# Notebook: a nanobody against a RimJ/RimL family N-acetyltransferase

The site is a patchwork. One part of the target's surface is greasy and aromatic, with prolines beside a phenylalanine. Another is a strand region where acidic and basic side chains sit among valines. A binder has to cover the first with nonpolar surface and answer the charges of the second without burying a polar group unpaired.

The target is a RimJ/RimL family protein N-acetyltransferase from Actinomycetes, possibly one domain of it. The binder is a nanobody, numbered sequentially along the chain shown. Every structure and every outcome below was computed from modelled interfaces; nothing was measured at the bench.

Target sequence: MPHSVHLTPLDADGIERLLAVAVAEATEWDVMPPVDGPPGWSPTRQDAFRRFYRQHHEVMYEVVADDRTVGMIRLTPSGHDGVVETGMWLGRSARGQGIGSGALRAVLRRAVESKWKTVVADTTPENAPAIAALVGCGAVVSQVGDRVVGTFVL

Starting nanobody: QVQLQESGGGLVQAGGSLRLSCAASGSTYGFNKMGWYRQAPGKEREFVAGINWRGSTDYADSVKGRFTISRDNAKNTVYLQMNSLKPEDTAVYYCAVSSSWGSSGSLESSLFYQYWGQGTQVTVSS

Computed backbone of the complex, before any changes:
């Protein structure tokens, strides 16, 4: 059975659920800005996670698969007219199961509802699963410098 | 509010040097990437150089070896040292920064920079 994937607008309770996923299943520099100190999820870094996500929650969604929070996806205005950027992270246990593609399809529907004209995303050339998700959801992909950029015309 | 203050442009003879600066403010967590773009009269805006928060850089082929991008994270300031300037480098130079964290790593694509300066003119005379 395919996973049931939906998005929930990020709120304070959602931030705590995301933090729990990040602590258990993610590397801190993949999910938040850098904070000084040794690697790992110190209390100081957890508080910084909470502050960062609280400050930016309006463009963010929890990714919910089978009624469990598994990651985050966002729609960030790019500064170019009609263009929005998306990016996501999933906890390690949620990767490779079609959840990323499901989250991407759901956020594209939100972008259409919000009347965006173009959604853009990028990944590394080495990230074959991410490239496959972009192509599978209808992106035109191209290599720009050391990144693969996916463009969705809505 | 993110604000960008560019400086250092001007008129210079071919073969000369200029150093551009762009001080950025208004982000609690700083900027994951900072870059420079330029637009000559009648041309499309083009990428010049970019740098991420860890110091990794990328350059347009036309400026490699002549231009050097750097940043001071404590001041949230990005610099562009431009040496061996040519008349073809004449353009308005724009500072660009991104405060979007998570998954966005492209230094070259302008679509991933949310904030742009007003530009500073660089004119290289023969």
């Amino acid at each position: 059975m395919p996973h049931s994937v939906h998005l929930t607008p990020l709120d304070a309770d959602g931030i705590e659920r995301l933090l729990a996923v990040a602590v258990a299943e993610a590397t801190e520099w993949d999910v938040m800005p850098p904070v000084d100190g040794p690697p790992g999820w110190s209390p100081t870094r957890q508080d910084a996670f909470r502050r960062f996500y609280r400050q930016h929650h309006e463009v963010m969604y929890e990714v919910v698969a089978d009624d469990r929070t598994v990651g985050m996806i966002r729609l960030t205005p790019s500064g170019h007219d009609g263009v929005v950027e998306t990016g996501m992270w999933l906890g390690r246990s949620a990767r490779g199961q079609g959840i990323g593609s499901g989250a991407l399809r759901a956020v594209l529907r939100r972008a259409v509802e919000s009347k965006w004209k173009t959604v853009v995303a990028d990944t590394t050339p080495e990230n074959a699963p991410a490239i496959a998700a972009l192509v599978g959801c209808g992106a035109v992909v191209s290599q720009v410098g050391d990144r693969v950029v996916g463009t969705f015309v809505l | 509010q993110v604000q960008l203050q560019e400086s250092g442009g001007g008129l210079v003879q071919a073969g000369g040097s200029l150093r551009l600066s762009c001080a950025a403010s208004g982000s609690t967590y700083g900027f994951n990437k900072m870059g420079w773009y330029r637009q000559a009269p009648g041309k499309e805006r083009e990428f010049v150089a970019g740098i991420n928060w860890r110091g990794s850089t990328d350059y347009a082929d036309s400026v490699k070896g002549r231009f050097t991008i750097s940043r001071d994270n404590a001041k949230n300031t990005v610099y562009l040292q431009m040496n061996s300037l040519k008349p073809e480098d004449t353009a308005v130079y724009y500072c660009a920064v991104s405060s979007s964290w998570g998954s966005s790593g492209s230094l070259e694509s302008s679509l991933f920079y949310q904030y742009w300066g007003q530009g500073t003119q660089v004119t290289v005379s023969s």

In the starting model, Y29 (CDR1), W53 (CDR2) and W101 (CDR3) covered the target's P33, P34 and F52. The rest of CDR3 ran along the target's strands, with F112 among E85, V120, A121, D122 and V149, and G105 and S106 near D122 and R147.

## Round 1: S106F

S106 lies in CDR3. Its backbone hydrogen-bonded to the target's D122, and its small side chain packed against R147. The mutation put a large aromatic ring there.

The result was a predicted loss, and the starting design remained the running best. The model could not place F106 reliably, so no new contacts can be read. Phenylalanine is far bulkier than serine, and this spot may not have room for it.

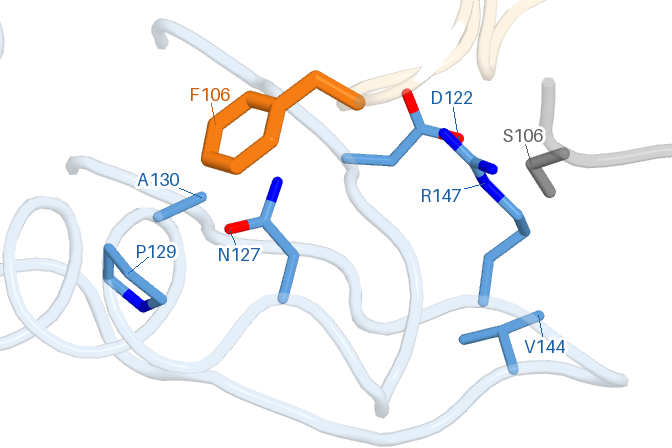
Close-up of S106F laid onto the earlier design's pose, with the old side chain gray, the new one orange and target residues including D122, V144 and R147 blue. Here and below, any dashes link polar atoms that lie close in one sampled model; the text follows the consensus of the predictions, so the two can differ.

## Round 2: W53P + G105A + S106D

W53, in CDR2, packed on the target's P34. In CDR3, G105 and S106 each made a backbone hydrogen bond to D122, and S106 also touched R147. This round changed all three.

By the model, the triple mutant is less likely to bind than the running best, which stayed unchanged. None of the three new residues settled into a trustworthy position. W53P gives up a broad aromatic surface over P34, which may have contributed, but the mutations cannot be separated here.

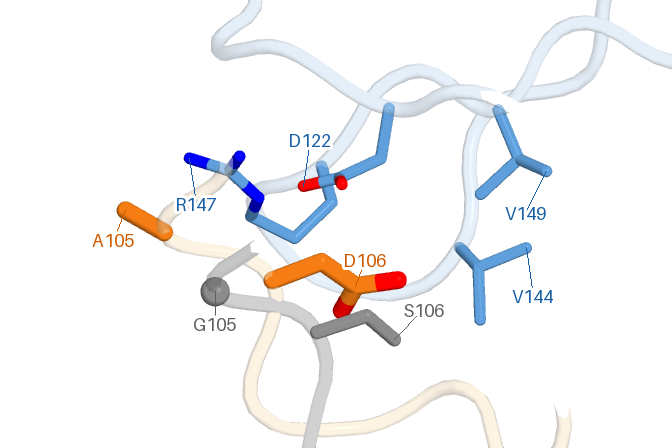
Close-up of S106D and G105A, with the target's D122, V144, R147 and V149.

## Round 3: G105A + S109N

G105A came back, this time with S109N, also in CDR3. G105 held its backbone hydrogen bond to D122, while S109 only grazed the target's V144.

The predicted effect was negative, and the running best was still the starting design. Neither A105 nor N109 had a dependable modelled position, so the contacts do not explain the loss or say which mutation caused it.

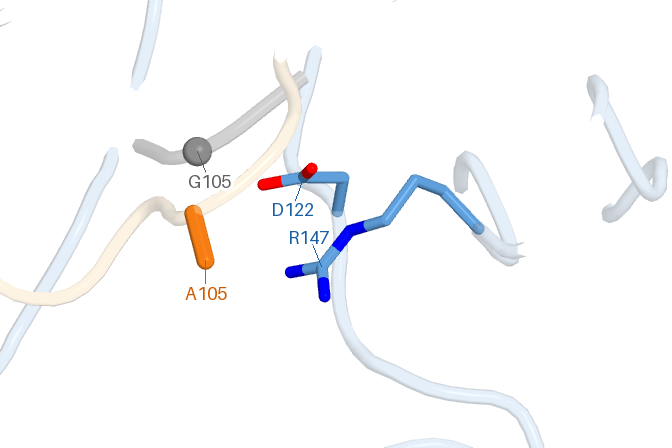
Close-up of G105A, with the target's D122 and R147.

## Round 4: T28D

T28, in CDR1, hydrogen-bonded to the target's Q55. The mutation swapped a neutral side chain for an acidic one of similar size.

T28D is expected to be a stronger binder, and it became the running best. Since it was made alone, the gain belongs to it. Yet D28 showed only slight contact with Q55, without the earlier hydrogen bond, so the contacts do not account for the improvement.

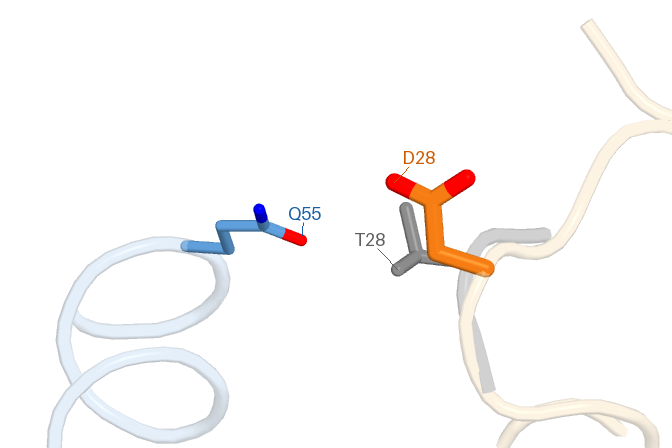
Close-up of T28D, with the target's Q55.

## Round 5: G102D + E108S

Both positions are in CDR3. G102 sat lightly against the target's D30 and R74. E108 packed on V144 and hydrogen-bonded to the backbone of G145.

The model saw essentially no change, so the pair was not carried forward. D102 formed a salt bridge with R74, as opposite charges can. In exchange, S108 kept only a faint touch on V144 and G145, and W101 lost a backbone hydrogen bond to R74. The new charge pair may simply have been offset by these losses.

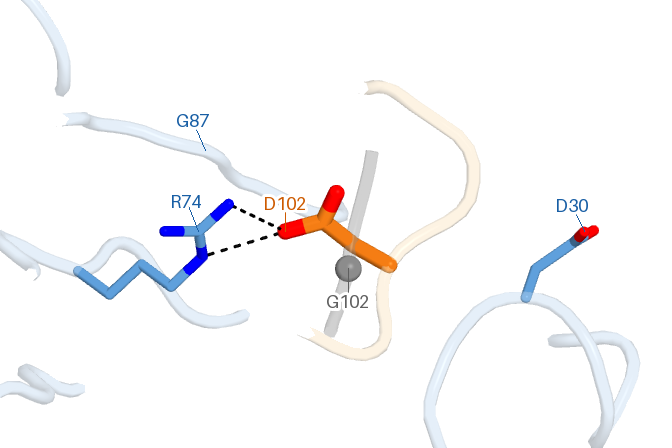
Close-up of G102D, with the target's D30, R74 and G87.

## Round 6: S106V

Position 106 returned, now with a compact nonpolar side chain. In the running best, S106 still had its backbone hydrogen bond to D122 and its packing on R147.

S106V is predicted to strengthen binding, and it joined T28D in the running best. V106 kept both contacts and added packing on D122 and V149. The binder's D58 also no longer sat close to the target's like-charged D146, though W101 lost its backbone hydrogen bond to R74. The likely benefit is nonpolar valine meeting nonpolar V149 without the bulk of phenylalanine.

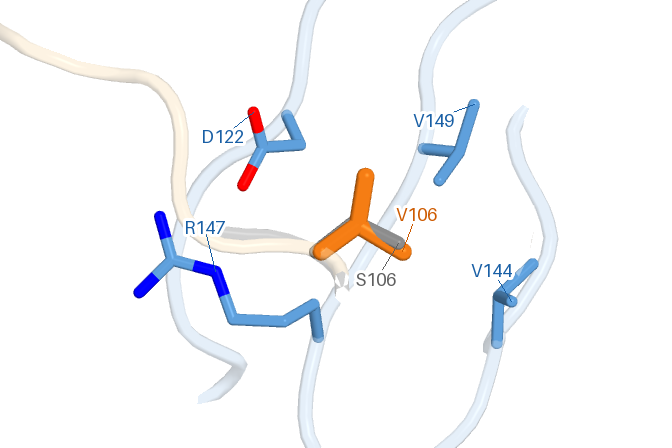
Close-up of S106V, with the target's D122, V144, R147 and V149.

## Round 7: Y29L + V106I

Y29, in CDR1, packed on the target's P33, F52 and H56, and its side chain hydrogen-bonded to the backbone of F52. V106 had the contacts just described. This round made the first aliphatic and the second slightly larger.

The model predicted a large loss, and the running best stood. Neither new side chain could be placed with confidence. Leucine lacks the aromatic ring that tyrosine set against P33 and F52, a plausible cost, but V106I may share the blame.

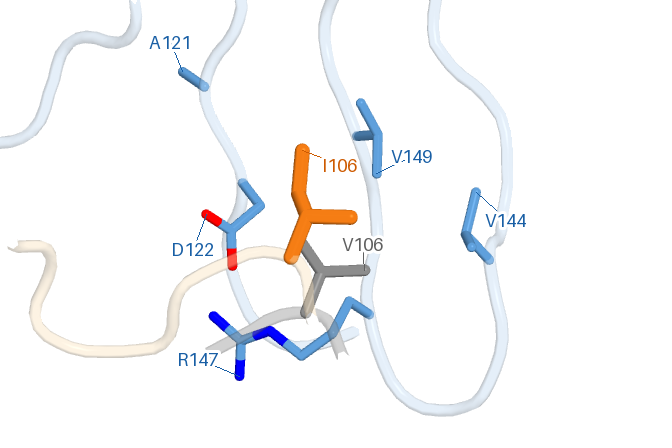
Close-up of V106I, with the target's A121, D122, V144, R147 and V149.

## Round 8: Y29F + N32P + E108R

Here Y29 kept its ring but lost its hydroxyl. N32, also in CDR1, had no steady contact with the target, and E108 in CDR3 only brushed V144 and G145.

The triple mutant is more likely to bind, by the model, and all three mutations entered the running best. F29 packed on P33, A48, R51 and F52, giving up the contact with H56 and the hydrogen bond to F52. P32 still met nothing steadily, and R108 touched the same residues as lightly as before. L111 gained packing on V83, while G102, S104 and V106 each lost a hydrogen bond to the target. A ring without a hydroxyl may suit this largely nonpolar patch, but the gain belongs to the set.

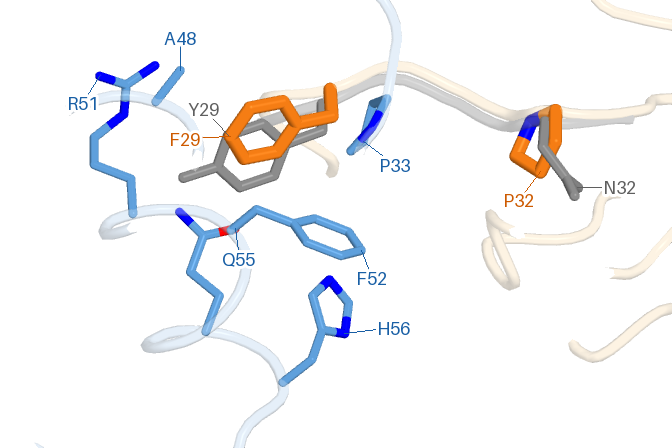
Close-up of Y29F and N32P, with the target's P33, A48, R51, F52, Q55 and H56.

## Round 9: G105D + S110Y

G105 was making its backbone hydrogen bond to D122, and S110, further along CDR3, had no steady contact. The mutations brought an acid to the first position and an aromatic residue to the second.

This was a predicted gain, and both mutations were kept. D105 formed a salt bridge with R147, replacing the hydrogen bond to D122. Y110 packed on H80 and hydrogen-bonded to it through its backbone; Y113 and the framework residue W116 also came into contact with H80. V106 lost its packing on V144 and V149, and F112 lost D122. Pairing an acid with the basic R147 is the plainest reason, though Y110 may have helped equally.

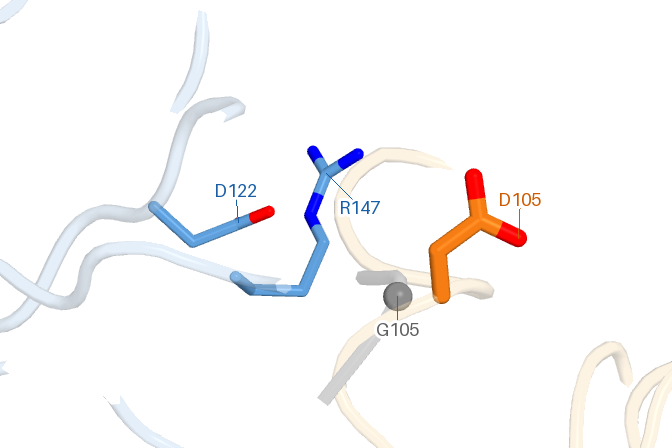
Close-up of G105D, with the target's D122 and R147.

## Round 10: V106M + Q114H

V106 now packed on D122 and R147. Q114, near the end of CDR3, packed on S78. Both received larger side chains.

The pair is expected to be a much weaker binder, so the running best did not move. On paper it gained contacts: M106 reached V144 and recovered the backbone hydrogen bond to D122, and H114 packed on T76 and S78 and hydrogen-bonded to E85. But D105 lost its salt bridge and packing with R147, which may be where the cost lay.

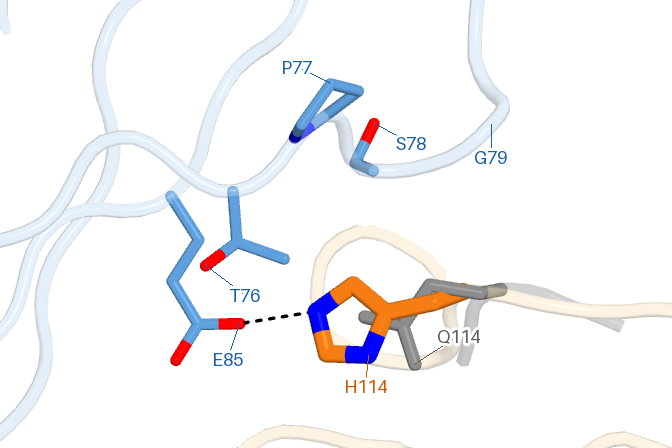
Close-up of Q114H, with the target's T76, P77, S78, G79 and E85.

## Round 11: F112W

F112, in CDR3, packed on the target's E85, V120 and V149. The mutation traded its ring for the larger one of tryptophan.

The predicted effect was strongly negative, and as a single mutation it carries the whole loss. The running best was kept. W112 touched the same three residues, but hydrogen bonds disappeared elsewhere: D28 to Q55, S100 to R74 and S103 to E85. The extra bulk may have disturbed the fit around it.

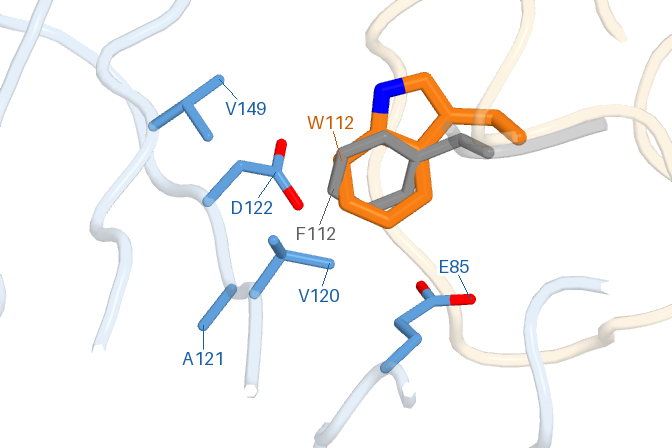
Close-up of F112W, with the target's E85, V120, A121, D122 and V149.

## Round 12: Y113W

Next door, Y113 met the target through a backbone hydrogen bond to H80. Its side chain made no listed contact.

Y113W is predicted to strengthen binding, and it was added to the running best. W113 kept the same backbone bond and nothing more. Around it, F112 gained packing on A121 and D122, and Q114 hydrogen-bonded to the backbone of P77, while V106 lost R147. Any benefit from the larger aromatic is therefore probably indirect.

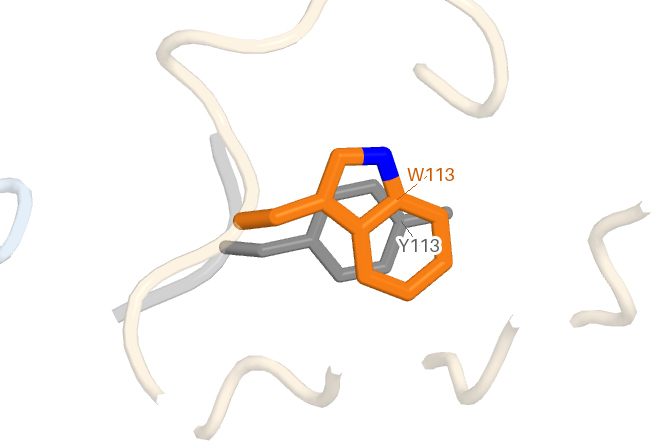
Close-up of Y113W, where no target residue is close enough to be drawn.

## Round 13: S99T + V106S + W113Y

Two of these mutations restored starting residues, at 106 and 113. V106 was packing on D122, W113 had its backbone bond to H80, and S99 in CDR3 had no steady contact.

The model predicted a large loss, leaving the running best as it was. S106 regained its backbone hydrogen bond to D122 and its packing on R147, and Y113 kept its bond to H80. S104 and D105 gained hydrogen bonds to D122, while Q114 exchanged P77's backbone for E85. More hydrogen bonds did not mean a better prediction, and these contacts do not explain why.

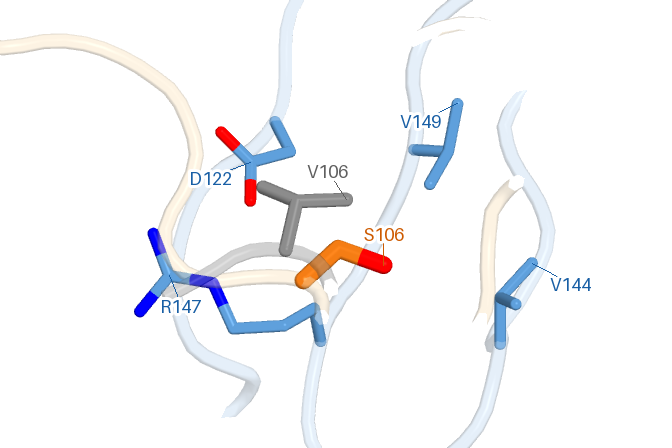
Close-up of V106S, with the target's D122, V144, R147 and V149.

## Round 14: F29Y + V106L

F29 was packing on P33, R51 and F52, and V106 on D122. This round returned the hydroxyl at 29 and lengthened the side chain at 106.

The double mutant is expected to be a far weaker binder, and the running best held. Neither new residue had a reliable modelled position. Leucine's extra size at 106 may be poorly tolerated, but F29Y could equally be responsible.

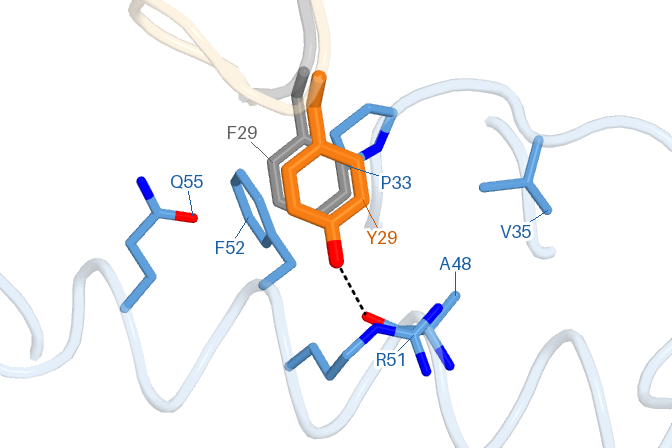
Close-up of F29Y, with the target's P33, V35, A48, R51, F52 and Q55.

## Round 15: S100H + S103Y + Q114E

All three positions are in CDR3. S100 and S103 each hydrogen-bonded to the target's E85. Q114 hydrogen-bonded to the backbone of P77 and packed on S78.

The predicted effect was again strongly negative, and the running best was unchanged. H100 packed on T76 and Y103 on M72 and R74, while E114 only skimmed the T76 to G79 stretch. D105 gained a backbone hydrogen bond to D122, and V106 regained R147 and V149. The loss of both serine hydrogen bonds to the acidic E85 may have outweighed this, though the three mutations were not tested apart.

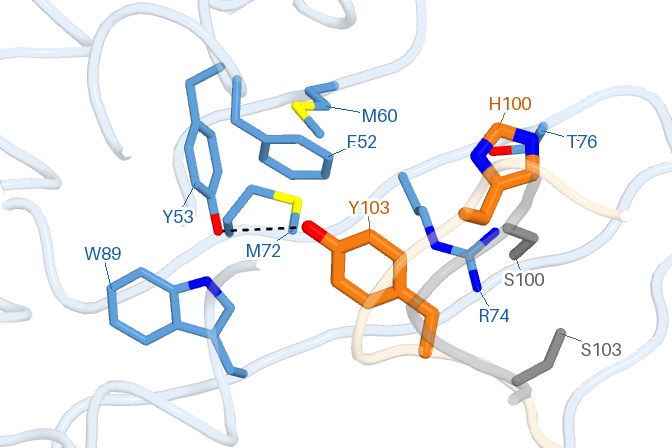
Close-up of S103Y and S100H, with target residues including M72, R74 and T76.

## The resulting design

The overall best is the running best from round 12, carrying T28D, Y29F, N32P, G105D, S106V, E108R, S110Y and Y113W. It is predicted to bind far more strongly than the starting nanobody, and its modelled interface is confident.

Final sequence: QVQLQESGGGLVQAGGSLRLSCAASGSDFGFPKMGWYRQAPGKEREFVAGINWRGSTDYADSVKGRFTISRDNAKNTVYLQMNSLKPEDTAVYYCAVSSSWGSSDVLRSYLFWQYWGQGTQVTVSS

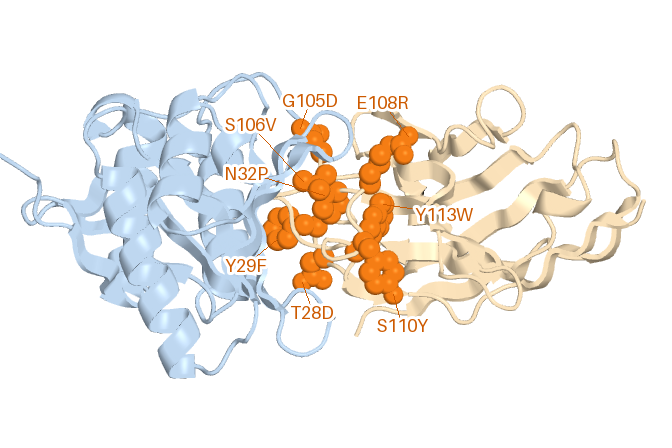
The whole final complex, target pale blue and binder pale orange, with the side chains that differ from the start as orange spheres.

## What this target wants from a binder

The predictions favor an aromatic, nonpolar cover over the target's P33, P34 and F52, supplied by F29, W53 and W101. At 29, phenylalanine appeared in the better set, while leucine and a return to tyrosine appeared in much worse ones, always with other changes. W53 is best left alone, though its one replacement was also tested in company.

At 106 they favor a small nonpolar side chain. Valine won alone and phenylalanine lost alone; isoleucine, leucine and methionine lost only in combinations. At 105, an acid facing R147 came with a gain, whereas alanine came with losses. The final model shows D105 packing on R147 but no longer a salt bridge, so charge pairing is a reasonable guide rather than a proven cause.

F112 should stay phenylalanine, since tryptophan alone was costly among E85, V120 and V149. At 113 the reverse holds: tryptophan helped, without touching the target through its side chain. Y110 and W116 give H80 aromatic company.

Small polar residues look suited to 100 and 103, where serines hydrogen-bond to E85, and glutamine to 114, near P77 and S78. Replacements there all fell in losing combinations. T28D is a clear predicted gain without a clear mechanism, and N32P and E108R are unproven passengers. Above all, the predictions warn against adding bulk in the middle of CDR3 and against judging a mutation by how many contacts it gains.